The target was a CRISPR type III-associated protein domain-containing protein from the FCB group.

Target sequence: MNIKYKITFFGDWHCGSGLSSGVDVDLLVIKDENNLPFIPGKTIKGLVREAVEEINQLSKSDDDETKEMIHQAFGYFDKKNKEATKGLCFFANAELNEELKKKITEAQFSKYLYRRIASTAINDEGVAEEHSLRRIEVTIPCELYGKIIDVPEELEINIIKGLRFIKRLGQNRNRGLGRCSITIINEGGTK

Starting minibinder sequence: MSSSSSSSSSSSEELREEKEREFDEAMEELREAKGDPKKFFKRKKKFRRFLIRYQTFMSSLDQ

Here is the predicted structure of the unmutated complex.
């Protein structure tokens, strides 16, 4: 079965590209070929896996049946046979609404989806670190749409709980970035 | 004749067209403001606010 979801960001957020800019920006956000924001499916997959695992630990002692279902959905490495098992679920990128992407791209307004904020490292001893001021690129609040394909029926509830468990996404969460809510899109409401 | 049944309401389509027009106007106003720094700053803020409105409305249609 497939799960469709929406991420609503309540503030600025930063999904890092892993690249440092050579032109004045220390930390850049990831962007697609049209300079639009998105969250890679691998990033969503990792966060959901962590959430599902944490929920299981909090509810009861881990059991082998639940661990096996998680391995089936997300994949695992079998150390005994030295084989990797690919997970059954495919996590698509979380992207802006398709009509919105067209409007922004055609207008060439993607640059207005981002801003720069200052970031400074200061210790308790009051020692001013020279060159400690750096800029972080952030994306403005927006809504992203994603989907998870080929979810085992036995894991549907676990994955939905995992999605709802995520309340922050991205880097620099200790600075108030990345506050979000993930909601499930119900296709059964079609008339 | 037999294909007619209860379908999506035309008022929902009218609301969608209104929201698209509203957002398109905000984008055009921002484009036109590029030569005036005060107006550009204000229109950029309006664009970001109307982006949220547009997304919220379009999200409600996907339910």
């Amino acid at each position: 079965m497939n799960i469709k979801y929406k991420i609503t960001f309540f503030g600025d957020w930063h999904c890092g590209s892993g690249l440092s800019s050579g032109v004045d920006v220390d930390l850049l956000v990831i962007k697609d070929e049209n300079n639009l924001p998105f969250i890679p499916g691998k990033t969503i997959k990792g966060l959901v896996r962590e959430a599902v695992e944490e929920i299981n630990q909090l509810s009861k002692s881990d059991d082998d049946e639940t661990k096996e279902m998680i391995h089936q959905a997300f994949g695992y490495f079998d150390k005994k046979n030295k084989e990797a098992t690919k997970g059954l679920c495919f996590f698509a990128n979380a992207e802006l609404n398709e009509e919105l992407k067209k409007k922004i791209t055609e207008a060439q307004f993607s640059k207005y989806l981002y801003r720069r904020i200052a970031s400074t490292a200061i210790n308790d001893e009051g020692v001013a670190e020279e060159h400690s001021l750096r800029r972080i690129e952030v994306t403005i609040p927006c809504e992203l749409y994603g989907k998870i394909i080929d979810v085992p029926e036995e894991l549907e509830i676990n994955i939905i709980k995992g999605l709802r468990f995520i309340k922050r996404l991205g880097q620099n969460r200790n600075r108030g970035l990345g506050r979000c809510s993930i909601t499930i899109i119900n296709e059964g409401g079609t008339k | 004749m037999s294909s007619s049944s209860s379908s999506s309401s035309s008022s929902s389509e009218e609301l969608r067209e209104e929201k698209e027009r509203e957002f398109d106007e905000a984008m055009e106003e921002l484009r036109e403001a590029k030569g005036d720094p005060k107006k550009f700053f204000k229109r950029k803020k309006k664009f970001r606010r109307f982006l949220i409105r547009y997304q919220t409305f379009m999200s409600s249609l996907d339910q």

All structures and effects described here were computed, and none came from experiment.

The first variant made the edit I52A in the binder's second helix, where I52 only grazed target P141. Predicted affinity decreased sharply. Alanine kept the same faint contact, so the contacts did not explain the loss, and the starting design remained the template.

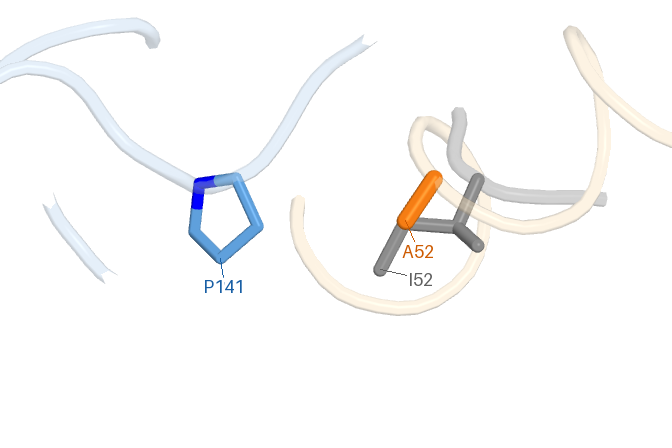
I52A beside target P141, with the old side chain in gray, the new one in orange and target residues in blue. These views use one predicted model apiece and draw its polar contacts as dashes; the discussion ignores those that don't recur across predictions.

Next, F23V, R31Y and I52Y were combined. In the first helix, F23 had rested against target L100 and K103, and R31 had brushed target A107 and F109, while I52 lay at the edge of target P141. The edits were predicted to destabilize the complex severely. No reliable binding arrangement emerged, and the loss could not be assigned to any one edit.

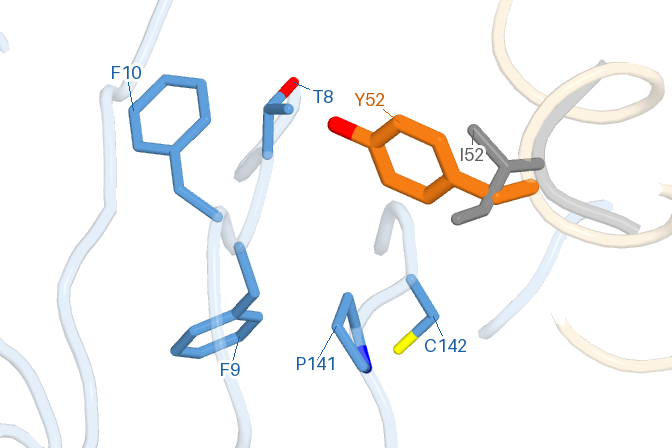
I52Y with target T8, F9, F10, P141 and C142.

T56R replaced a second-helix threonine that made only glancing contact with target E143. Predicted affinity increased, and this variant became the template. R56 hydrogen-bonded to the backbone of target F9, probably because arginine could reach a partner too distant for threonine. Binder Q55 also gained a hydrogen bond to the backbone of target P141, and binder R48 settled against target Y112.

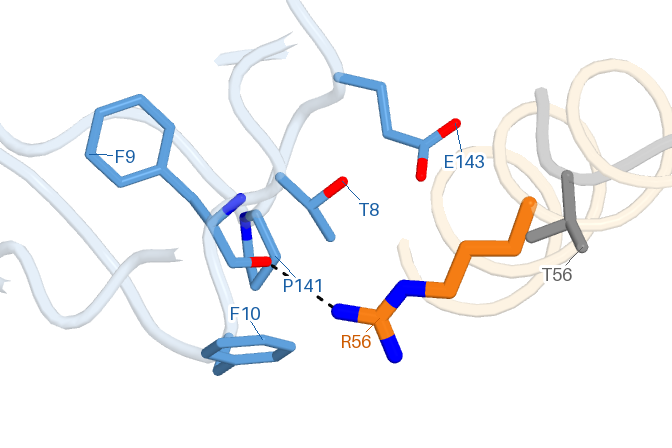
T56R with target T8, F9, F10, P141 and E143.

R31K, S59G and S60E followed. R31 had leaned on target F109, S59 had hydrogen-bonded to target K6 and E143, and S60 had no lasting partner. Together they lowered predicted affinity. K31 still met F109 and E60 found no partner, while G59 only skimmed target K6, E143 and Y145. Binder F23 and L51 also lost touch with target I104. The missing hydrogen bonds may have contributed, but the three effects could not be separated.

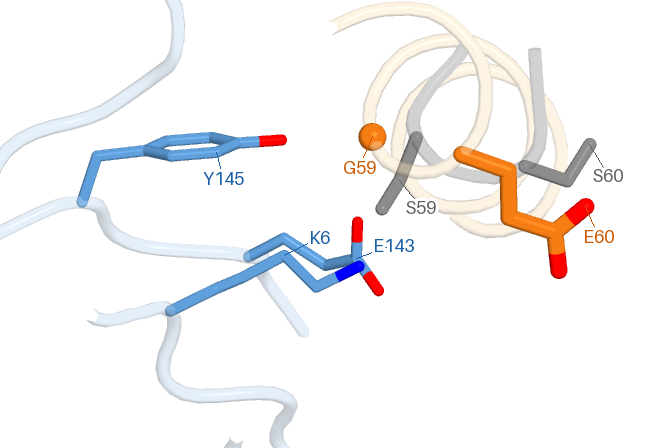
S59G and S60E with target K6, E143 and Y145.

E17R reversed the charge of a first-helix residue that had no consistent contact with the target. Predicted affinity was essentially unchanged. Arginine found no partner either, which suggested that this position lay outside the interface.

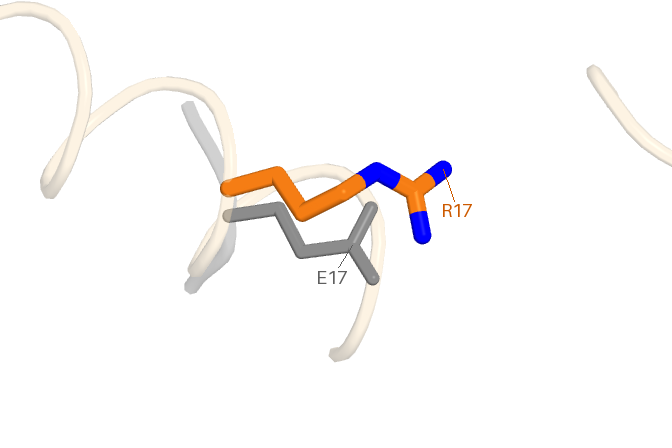
E17R, with no target residue near enough to draw.

Another variant joined M27R, K44R and D62E. M27 had lain against target F109 and K44 against target Y112, while D62, near the C-terminus, was free. A large decrease in predicted affinity followed. Both arginines kept the old contacts and E62 hydrogen-bonded to target N97, but binder F23 left target L100 and I104 for F109, and binder D24 lost its salt bridge to target K103. A positive charge at binder position 27, near K103, may have upset this patch, although M27R was never tested alone.

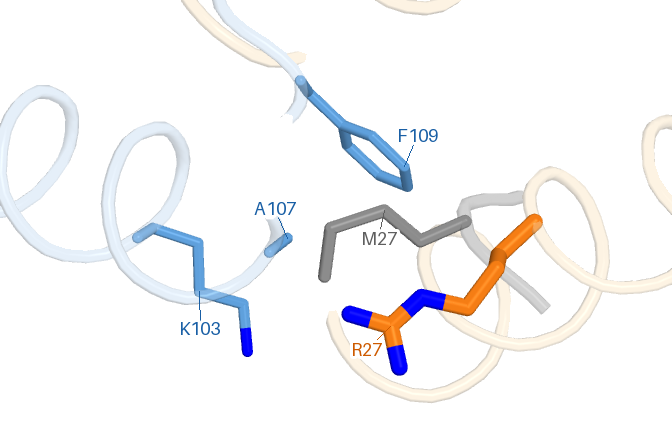
M27R with target K103, A107 and F109.

F41P put proline into the second helix, at a residue with no steady hold on the target. The complex was predicted to be about as stable as before. P41 also stayed clear of the target, while a few contacts shifted elsewhere. Proline usually disrupts helices, but was perhaps tolerated this near the start of one. The template was retained.

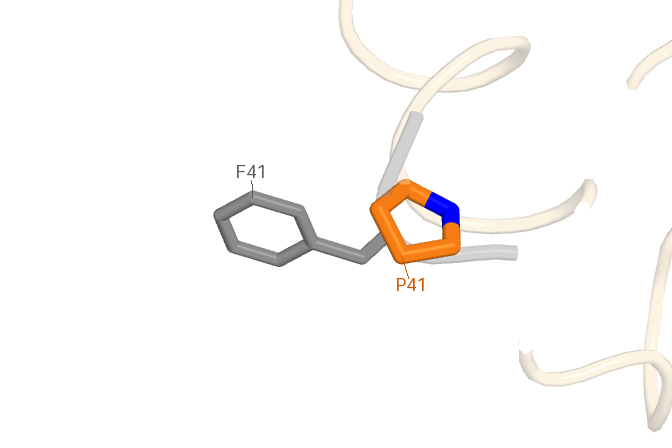
F41P, with no target residue close enough to show.

S59I exchanged the serine that hydrogen-bonded to target K6 and E143 for a branched, nonpolar residue. This edit was predicted to destabilize the complex. I59 formed no lasting contact, probably because a bulky hydrocarbon side chain was poorly suited to that charged spot.

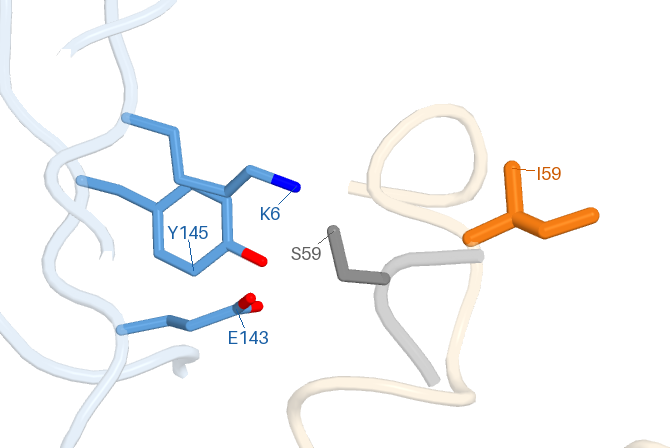
S59I with target K6, E143 and Y145.

F23M, Q55V and D62N came together. F23 had nestled against target L100, K103 and I104. Q55 had touched target L100 and C142 and hydrogen-bonded to the backbone of P141 and E143, while D62 had no partner. Predicted affinity decreased steeply, and the binder could not be placed with confidence. Losing either the aromatic ring or the hydrogen-bonding amide could have been responsible.

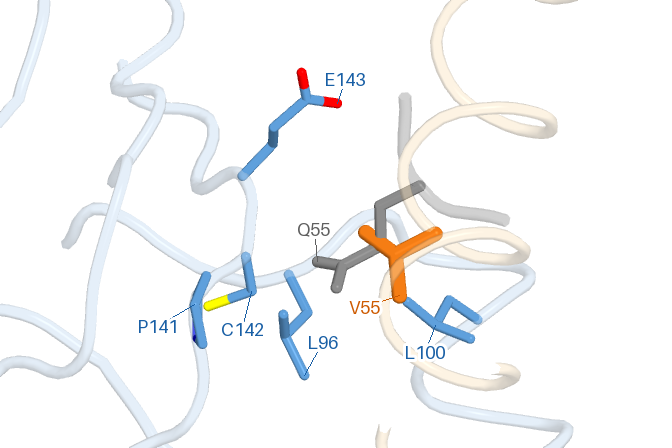
Q55V with target L96, L100, P141, C142 and E143.

The next edits were L30F, F40Y and I52M. L30 had contacted target F109 and Y112, F40 had met Y112, and I52 had sat on target P141. The combination was predicted to be strongly destabilizing. The binder shifted on the target: F30 kept both partners, but Y40 and K44 lost Y112, and M52 moved to target C142 and E143. The altered side chains may not have fitted the original arrangement, though none could be singled out.

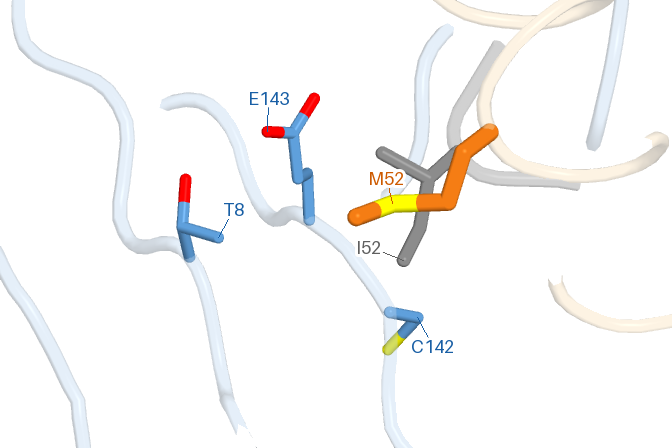
I52M with target T8, C142 and E143, with the old binder overlaid on the new pose.

F23H changed only the ring that lay against target L100, K103 and I104. Predicted affinity decreased greatly, leaving no dependable model of the complex. Histidine is smaller and more polar than phenylalanine, so this patch probably needed a large, nonpolar ring. That reading also fitted the earlier variants containing valine or methionine here.

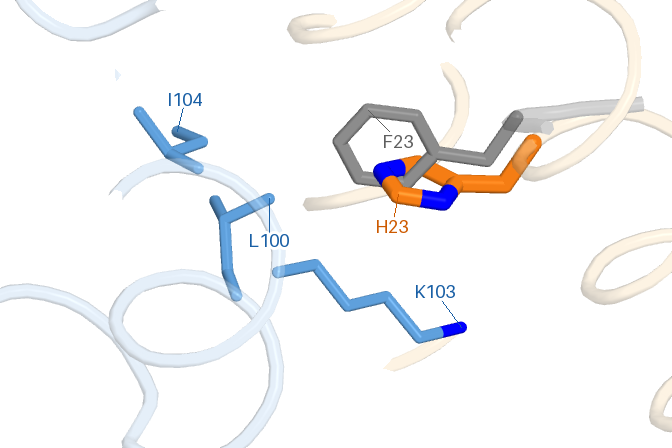
F23H with target L100, K103 and I104.

Q55R replaced the glutamine that sat against target L100 and C142 and bonded to the backbone of P141 and E143. Severe destabilization of the complex was predicted, and the binder's position became uncertain. Glutamine's neutral amide can both donate and accept hydrogen bonds, whereas the longer, charged arginine side chain only donates them. Like the variant containing valine here, this suggested a need for glutamine's particular size and bonding pattern.

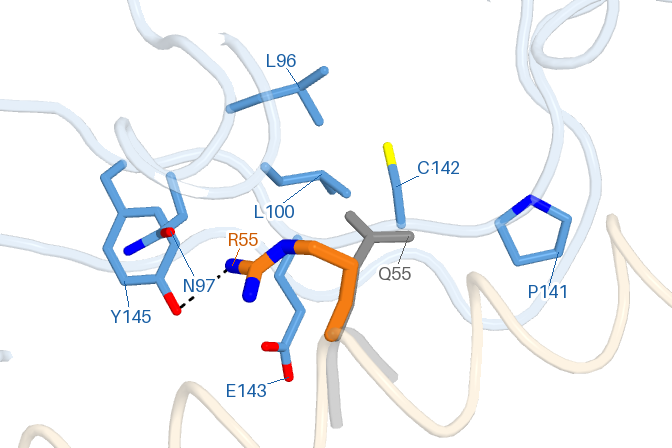
Q55R with target L96, N97, L100, P141, C142, E143 and Y145.

K34I, F41P and S59G were then combined. Neither K34, in the loop between the helices, nor F41 had a regular partner, while S59 hydrogen-bonded to target K6 and E143. The variant was predicted to stabilize the complex and became the template. I34 lightly touched target F109 and Y112, P41 stayed free, and G59 hydrogen-bonded to target K6 through its backbone. Binder M27 and L51 picked up target K103 and L100, respectively. F41P alone had been neutral and S59G had appeared in a variant with lower predicted affinity, so the source of the gain remained unresolved.

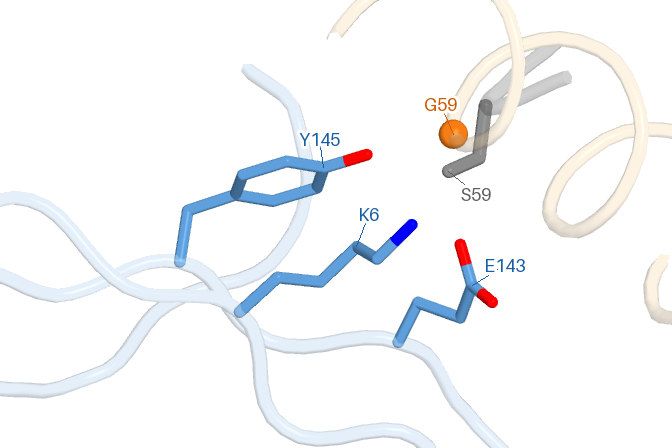
S59G with target K6, E143 and Y145.

R31K was tried by itself on this template, where R31 just brushed target F109. Predicted affinity held about level. Lysine kept both the positive charge and the faint contact, which probably made the two interchangeable. The edit was not carried forward.

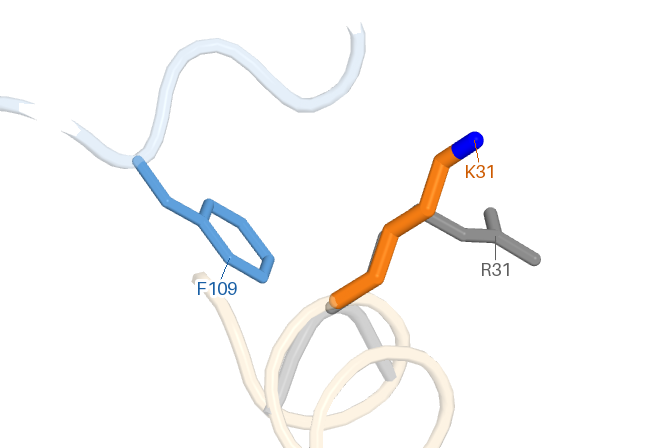
R31K beside target F109.

K44I replaced a second-helix lysine that lay along target Y112. The edit made no appreciable difference to predicted affinity and was not kept. Isoleucine maintained the contact, suggesting that Y112 mainly used the hydrocarbon part of the side chain.

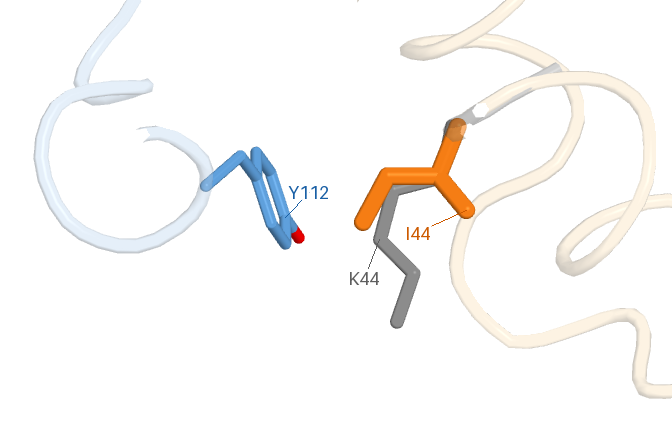
K44I beside target Y112.

The best design overall carried K34I, F41P, T56R and S59G. Its interface was modelled with confidence, and its predicted affinity exceeded that of the starting design.

Final sequence: MSSSSSSSSSSSEELREEKEREFDEAMEELREAIGDPKKFPKRKKKFRRFLIRYQRFMGSLDQ

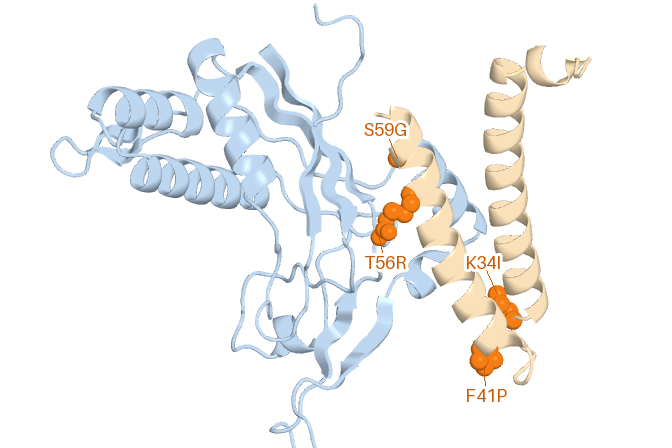
The final complex, with the target in pale blue, the binder in pale orange and the side chains changed from the start as orange spheres.

Overall, the predictions favored nonpolar side chains over target L100, I104, F109 and Y112, supplied by binder F23, M27, L30, F40, F47, L51 and Y54. Position 23 needed phenylalanine among the residues tried, and acidic E20 and D24 paired with target K103 nearby. Hydrogen bonds to the target backbone completed the interface: binder R48 reached Y112 and Y114, Q55 reached E143, and R56 reached F9 while also forming a salt bridge with E143. The predictions further favored isoleucine at binder position 52, beside target P141, and a small residue at 59, able to hydrogen-bond to target K6. Positions 17, 31, 41 and 44 tolerated the single edits tried. The changes to avoid were a smaller or more polar residue at 23, alanine at 52, replacement of Q55, and nonpolar bulk at 59.